Q: What surface does the binder cover on this target, a bacterial polymer-forming cytoskeletal protein?

A: A patch of neighbouring strands and nearby loops, with both hydrophobic and charged side chains.

Q: The target sequence is: MSRIDSSSPRTAMITDQVEIKGTLAFDGSLEFNGIFEGEIISQGTLTIGSEAVIKAEIQAAKVIIRGKVQGNIIATESVEVCDKAELFGDVQTAKFIVAEAAVFRGRSDPIDGKSAAPEFAPVFRRLTPAPKSR

The starting binder, a nanobody, is: QVQLAESGGGLVQPGGSLRLSCSASGGFFKKYTFGWYRQAPGKQRELVASIGDSDSGNTNYADSVKGRFTISRDNVEKRVYLEMNNLKPEDTAVYYCNAKIFSFEYWGQGTQVTVSS

Predicted complex (target, then binder):
């Protein structure tokens, strides 16, 4: 645990004043707060901020969602859908956490076969079927 | 995230006119599709008019308001308008501003329009 890491230049941040279309590739940690359409590819951690609105196919190690995401996610380590966040799409990950006030519509599959169902934060929430347009 | 606030509702006589305004804040106004919806007591919310993003600009209207209502957007002032003419008692409802991007929707709190009989 390090407070210095969260305040240091190791985490890239894209503010809510940015729109990107295309392929975004990064190493390390990125917090994205703008509008994005396309693909996001990393071996690191993606944090989607509360102001972000994203339509993308996402590959990362960890994905933390506080905003709105439409698209499919492959995260080798974990996906967390935080309170008030929305995810429309399918998830493949080792650990899947959905907060009580989150909205998840899609399917989740394990990568390693040992964590098939999402782990809920302190309160239970039922998964919904994938949207038709997928 | 975009935040929407409606204004311009009120009480008006049949045959009268009213202009609703919706201010949008939170960035990227030009990327959103906007619409006006209305809901009368005991009825389902219905689309009244929609306008595409700043590139398309296409408008659509419910049959019940064609020729009487006009939707427009002002990309500089970041506002969406609904000009309502020849108002009828059946136009009485709460009118909501709506914005859409991808599969996500945003709603204002609504403004009451009452057409007195």
């Amino acid at each position: 645990m390090s407070r210095i890491d969260s305040s240091s230049p190791r985490t890239a941040m894209i503010t809510d004043q940015v729109e990107i279309k295309g392929t975004l590739a990064f190493d390390g940690s990125l917090e994205f707060n703008g509008i994005f359409e396309g693909e996001i590819i990393s071996q690191g951690t993606l944090t989607i901020g509360s102001e972000a609105v994203i339509k993308a196919e996402i590959q990362a190690a960890k994905v933390i969602i506080r905003g709105k995401v439409q698209g499919n996610i492959i995260a080798t380590e974990s996906v967390e859908v935080c309170d008030k966040a929305e995810l429309f799409g399918d998830v493949q990950t080792a650990k899947f956490i959905v907060a009580e006030a989150a909205v998840f519509r899609g399917r989740s599959d394990p990568i390693d076969g040992k964590s098939a169902a999402p782990e809920f934060a302190p309160v239970f929430r039922r998964l919904t079927p994938a949207p038709k347009s997928r | 995230q975009v935040q929407l606030a409606e204004s311009g509702g009120g009480l008006v006589q049949p045959g009268g006119s009213l202009r609703l305004s919706c201010s949008a804040s939170g960035g990227f106004f030009k990327k959103y599709t906007f619409g006006w919806y209305r809901q009368a007591p005991g009825k389902q919310r219905e689309l009244v008019a929609s306008i595409g993003d700043s590139d398309s600009g296409n408008t659509n209207y419910a049959d019940s308001v064609k020729g009487r209502f006009t939707i427009s957007r002002d990309n500089v002032e970041k506002r969406v308008y609904l000009e309502m003419n020849n108002l009828k008692p059946e136009d009485t409802a709460v009118y909501y501003c709506n914005a859409k991007i991808f599969s996500f929707e945003y709603w204002g709190q609504g403004t009451q329009v009452t057409v007195s009989s």

How should I read the comparisons?

A: Every structure and outcome here is computed, and none is measured. Each design edits the best nanobody so far, called the reference, and is compared with it. Numbering runs sequentially along each chain, with no antibody scheme.

Q: Does editing Lys31 to His, in CDR1, weaken binding?

A: Yes, it is predicted to. The edit gives up a dependable positive charge, but neither this design nor the start can be placed reliably on the target, so contacts cannot explain the result.

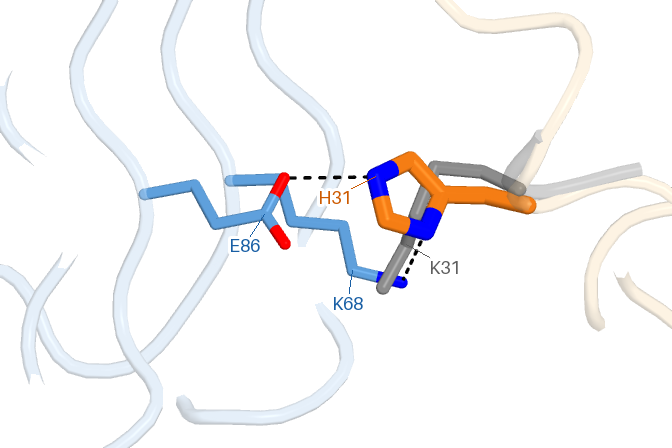
Lys31 to His near the target's Lys68 and Glu86, with the old binder laid onto the new pose, the old side chain gray, the new one orange and target residues blue. Dashes in these pictures mark polar contacts in a single prediction; the text counts only contacts that most of the models share.

Q: Could Lys31 to Tyr, with Asp53 to Asn and Gly57 to Asp in CDR2, weaken the interaction?

A: Yes, it likely does. The placement is again uncertain, and the edits' effects cannot be separated. The start remains the reference.

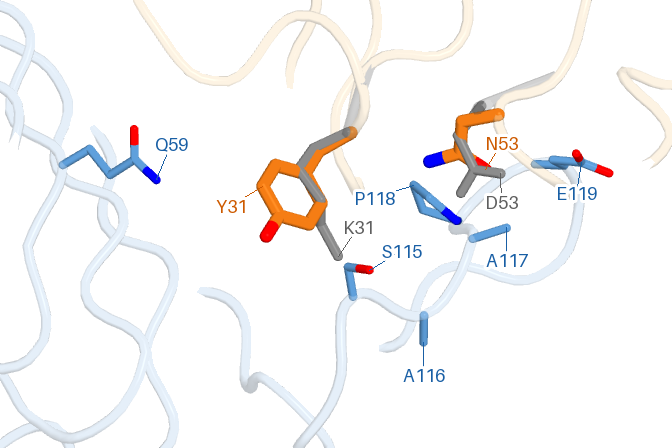
Lys31 to Tyr and Asp53 to Asn, with the old binder laid onto the new pose and the target's Gln59 and Ser115 through Glu119 drawn.

Q: Pick the word for binding with Ser103 to Gln and Phe104 to Glu, in CDR3: stronger or weaker?

A: Weaker, by prediction. Trading an aromatic ring for an acid could cost hydrophobic contact, but there is no trustworthy pose to confirm that.

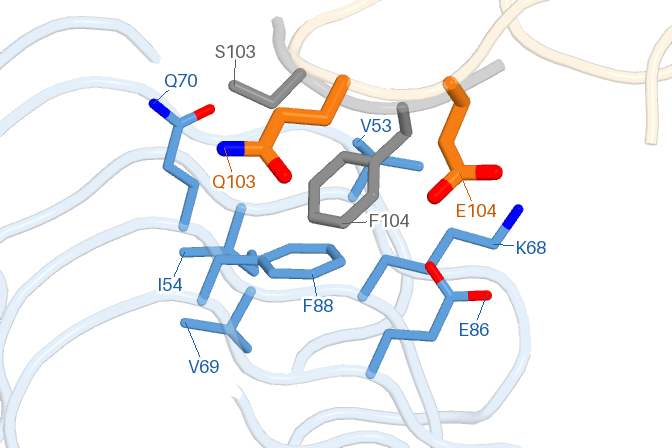
Ser103 to Gln and Phe104 to Glu, with target residues including Val53, Lys68, Gln70 and Phe88.

Q: Judge Gly27 to Glu, in CDR1: does binding drop?

A: No, predicted binding climbs. The nanobody now takes a credible pose, with Glu27 grazing the target's Asp16 and Gln17. Such light contact explains little, though replacing a flexible glycine may steady the loop. This design becomes the reference.

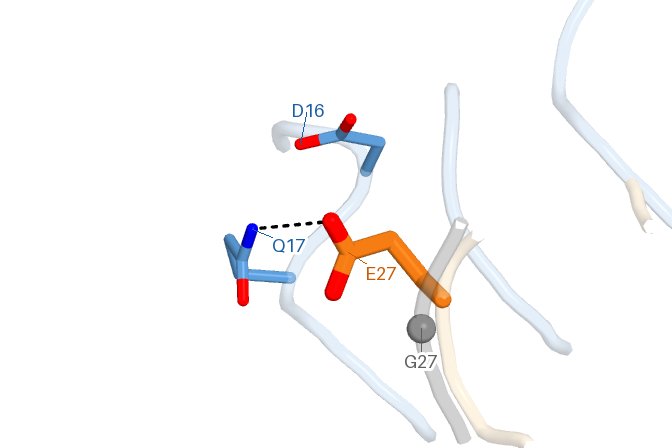
Gly27 to Glu, with the target's Asp16 and Gln17.

Q: Is a design with Thr33 to Ser, in CDR1, and Ser103 to Val worse at binding than the reference?

A: No, it is predicted to be better. Residue 33 makes no lasting target contact in either form. Ser103 hydrogen-bonds to the target's Gln70 through both backbone and side chain. Valine keeps the backbone bond and lies against Gln70 and Phe88, so a small hydrophobic group may suit this spot. The nanobody's framework Gln1 also gains a hydrogen bond to the target's Lys68, and Glu27 settles against Asp16. Neither edit can take sole credit, and both carry forward.

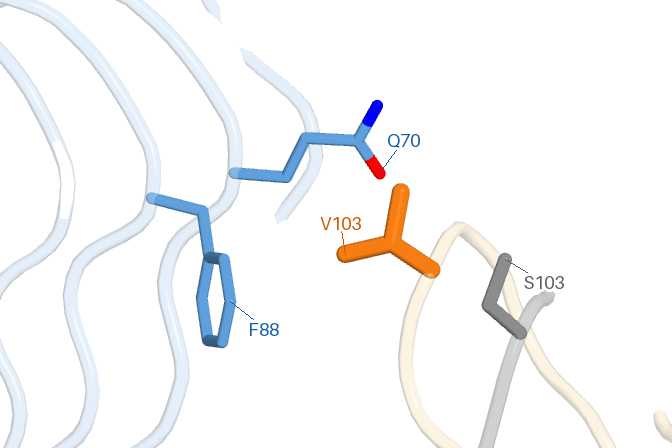
Ser103 to Val, with the target's Gln70 and Phe88.

Q: I'm worried Phe28 to Leu, in CDR1, and Tyr106 to Phe, in CDR3, might wreck binding. Should I be?

A: No, they are expected to enhance it. Leucine covers the same target residues as phenylalanine: Gln17, Val18, Glu19 and Ile35. Phe106 loses the tyrosine's hydrogen bond to the target's Lys68 but still rests against it. Gln1 trades its own Lys68 bond for one to the target's Ala52 backbone and meets Val53. That rearrangement may contribute to the gain. Both edits join the reference.

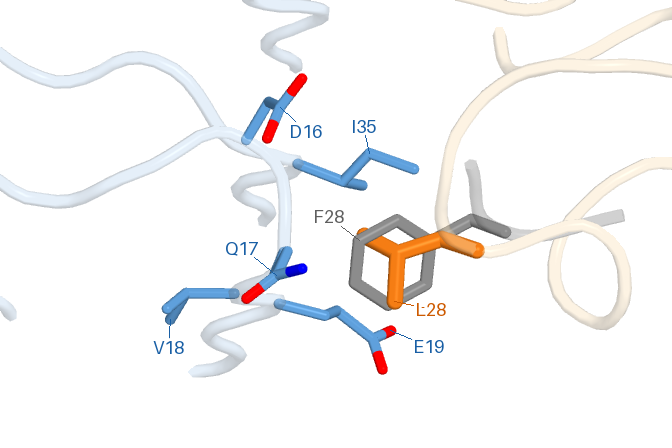
Phe28 to Leu, with the target's Asp16 through Glu19 and Ile35.

Q: Does Leu28 back to Phe, with Phe106 to Asn, weaken binding?

A: Yes, the prediction says so. Residue 28 keeps the same partners, but Asn106 only brushes the target's Lys68, and Gln1 loses Ala52 and Val53. A ring probably covers the lysine's hydrocarbon stem better than a short amide, although the edits are not separated.

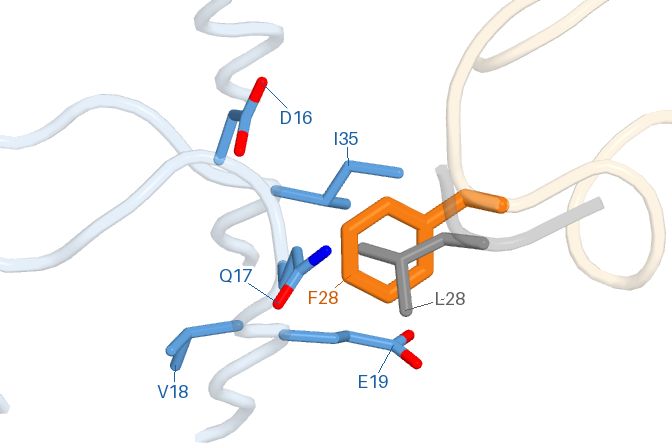
Leu28 to Phe, with the target's Asp16 through Glu19 and Ile35.

Q: Could Phe104 to Val weaken the interaction?

A: Yes, it likely weakens it greatly. Phe104 nestles among the target's Val53, Lys68, Val69, Gln70 and Phe88, and with valine the pose becomes unreliable. Valine is hydrophobic too, but presumably too small to span that patch.

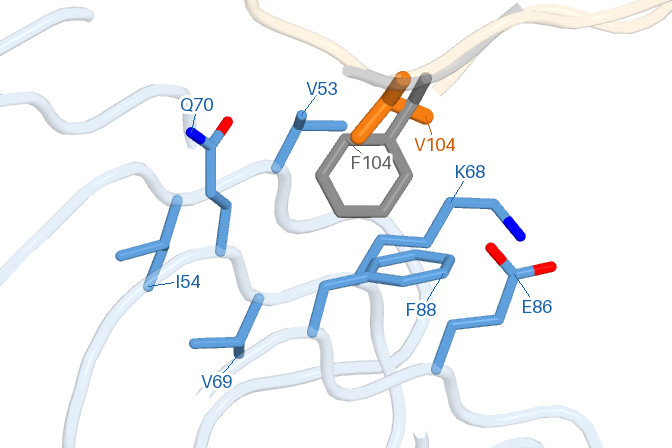
Phe104 to Val, with target residues including Val53, Lys68, Val69, Gln70 and Phe88.

Q: With Val103 to Arg and Phe104 to Tyr, is binding stronger or weaker?

A: Much weaker, as modelled. Arg103 keeps the backbone bond to the target's Gln70 and lies along Gln70 and Phe88. Tyr104 retains most of the phenylalanine's partners, swaps Gln70 for Glu86, and hydrogen-bonds to the backbone of the target's Val69 and Glu86. Gln1 loses its Ala52 bond. These contacts do not explain so large a fall, though burying polar groups may cost more than the new bonds repay.

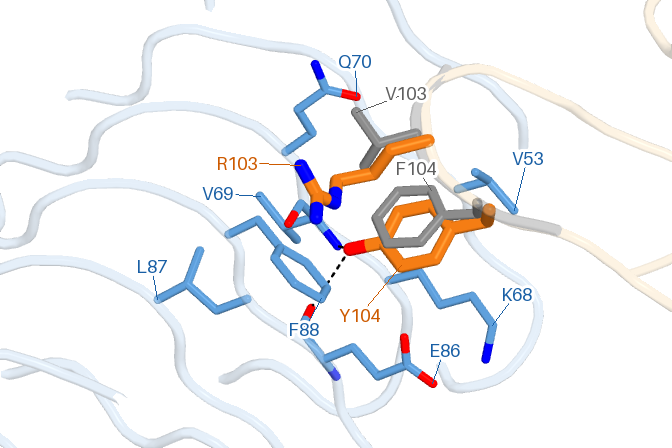
Val103 to Arg and Phe104 to Tyr, with target residues including Val69, Gln70, Glu86 and Phe88.

Q: Judge Glu27 to Gln, with Ile101 to Ala and Phe102 to Gln in CDR3: does binding drop?

A: Yes, predicted binding drops sharply, and no dependable pose remains. In the reference, Ile101 touches the target's Ile35 and Val53, while Phe102 spreads over Ile35, Phe36, Glu37, Val53, Ile54 and Lys55. Losing that hydrophobic cover probably outweighs any relief from removing Glu27's charge beside the target's Asp16.

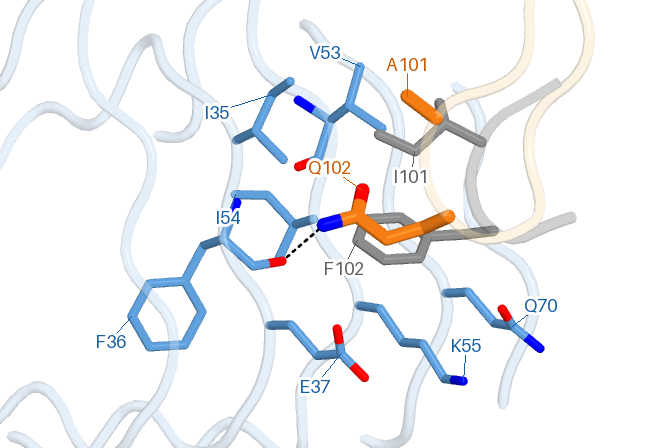
Ile101 to Ala and Phe102 to Gln, with the target's Ile35 through Glu37 and Val53 through Lys55.

Q: Is a design with Tyr32 to Glu, in CDR1, and Phe104 to Tyr worse than the reference?

A: Yes, it is predicted to be far worse, and its placement is uncertain. Tyr32 only skims the target's Ile35 and Val53, but an acid may sit poorly near those hydrophobic residues. Both designs with Tyr104 fare badly, which casts suspicion on the hydroxyl, though neither isolates it.

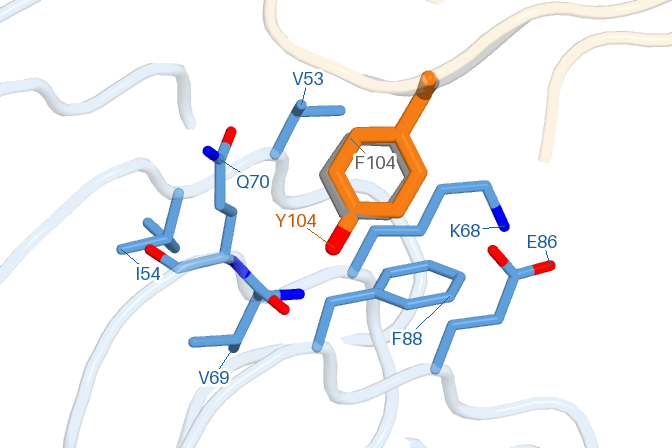
Phe104 to Tyr, with target residues including Val53, Lys68, Gln70 and Phe88.

Q: Should I worry about Glu27 to His, Leu28 to Gly and, in CDR3, Lys100 to Glu?

A: No, together they are expected to enhance binding. His27 stays against the target's Asp16 and Gln17 without placing one negative charge beside another, a plausible benefit. Gly28 gives up leucine's contacts apart from a faint touch on the target's Ile35, so bulk there seems dispensable. Residue 100 has no persistent target partner before or after. Gln1 gains a backbone-to-backbone hydrogen bond with the target's Glu51. The edits pass into the reference together, their separate shares unknown.

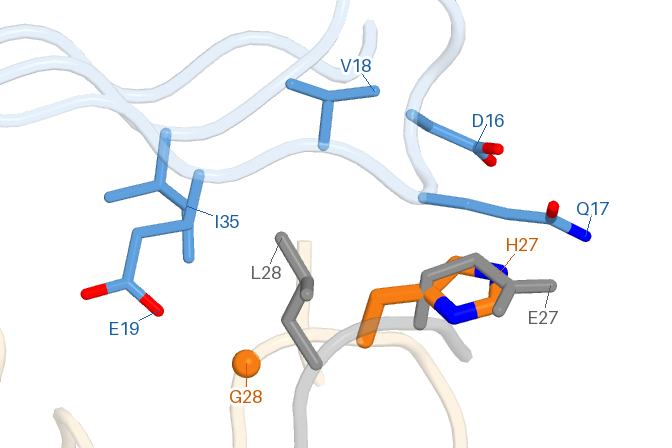
Glu27 to His and Leu28 to Gly, with the target's Asp16 through Glu19 and Ile35.

Q: Does Phe104 to Asp weaken binding?

A: Yes, severely in the prediction, and the nanobody has no settled position. A short, charged side chain presumably cannot replace the ring between the target's Val53 and Phe88, even with Lys68 nearby.

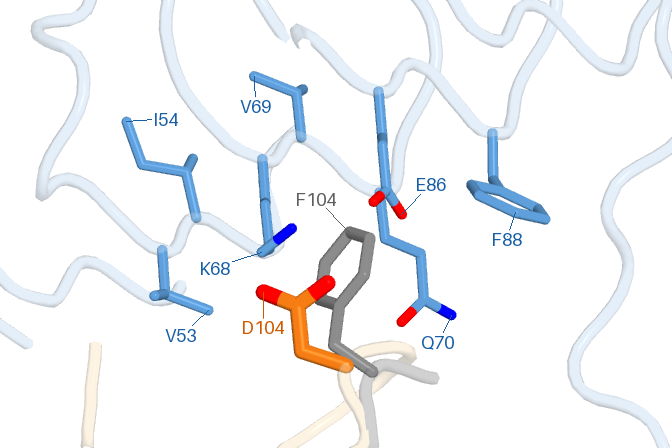
Phe104 to Asp, with the variant laid onto the earlier pose and target residues including Val53, Lys68 and Phe88.

Q: Could Asn98 to Asp, Ile101 to Phe and Phe102 to Trp, all in CDR3, weaken the interaction?

A: Yes, they likely do. Asp98 is only marginally in touch with the target's Lys132, as asparagine is, and now with Arg134. Phe101 reaches the target's Val53 as well as Ile35, but Trp102 loses Ile35. Gln1 also loses hydrogen bonds to the target's Ser50 and Glu51. The larger rings may disturb the fit.

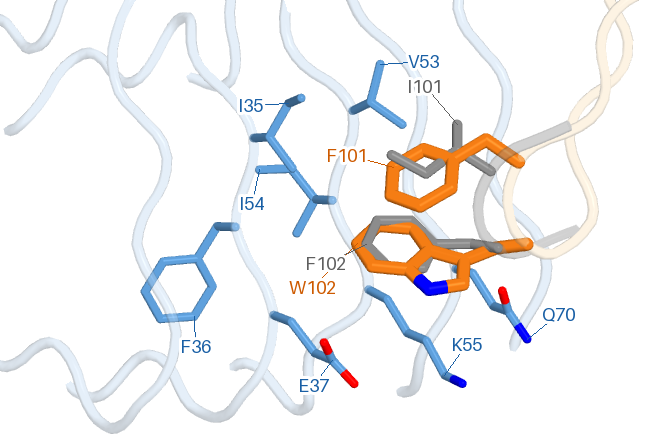
Ile101 to Phe and Phe102 to Trp, with the target's Ile35 through Glu37 and Val53 through Lys55.

Q: With Phe104 to Val on the present reference, is binding stronger or weaker?

A: Far weaker, by prediction. Valine reaches the target's Val53 and Lys68 but loses Val69, Gln70 and Phe88. The pose shifts, and Gln1 loses Val53 and a bond to Glu51. This lone edit again suggests that the site needs the ring's reach.

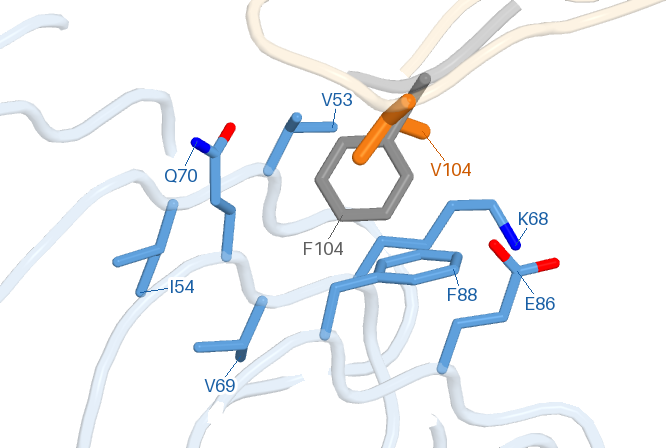
Phe104 to Val, with target residues including Val53, Lys68, Val69, Gln70 and Phe88.

Q: Judge His27 to Gly, with Glu105 to Gly and Phe106 to Tyr in CDR3: does binding drop?

A: Yes, computed binding drops steeply. Gly27 loses the target's Gln17 and hardly meets Asp16 and Ile35. Gly105 forfeits the salt bridge to the target's Lys132. Tyr106 and Gln1 gain hydrogen bonds to the target's Lys68, apparently too little to compensate. The added glycines may also loosen both loops.

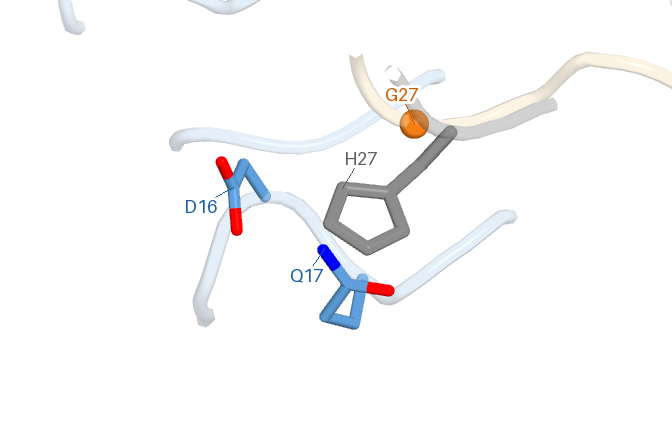
His27 to Gly, with the target's Asp16 and Gln17.

Q: Which design is best overall?

A: The one carrying Gly27 to His, Phe28 to Gly, Thr33 to Ser, Lys100 to Glu, Ser103 to Val and Tyr106 to Phe. It is predicted to bind far better than the start, with a confidently modelled interface.

Its sequence is: QVQLAESGGGLVQPGGSLRLSCSASGHGFKKYSFGWYRQAPGKQRELVASIGDSDSGNTNYADSVKGRFTISRDNVEKRVYLEMNNLKPEDTAVYYCNAEIFVFEFWGQGTQVTVSS

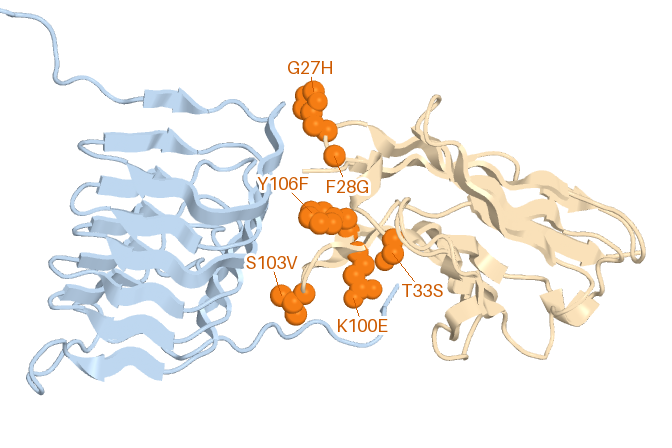
The whole final complex, with the target pale blue, the binder pale orange and side chains that differ from the start as orange spheres.

Q: What does this target want from a binder?

A: The predictions favor a hydrophobic CDR3 across its strands. The best-supported choice is Phe104, spanning the target's Val53, Lys68, Val69, Gln70 and Phe88. Beside it, Ile101 and Phe102 cover the area around the target's Ile35, Val103 meets Phe88 and bonds through its backbone to Gln70, and Phe106 rests on Lys68.

Around that core, they favor polar partners: His27 against the target's Asp16 and Gln17, Lys31 in a salt bridge with Glu19, Glu105 in another with Lys132, and Gln1 hydrogen-bonded to Ser50 and Glu51.

They argue most clearly against a small or acidic residue at binder position 104. With less certainty, since the edits come in groups, they disfavor tyrosine there, shrinking or enlarging residues 101 and 102, a short polar residue at 106, and glycine at 105. At 27, histidine looks preferable to an acid, and either to glycine.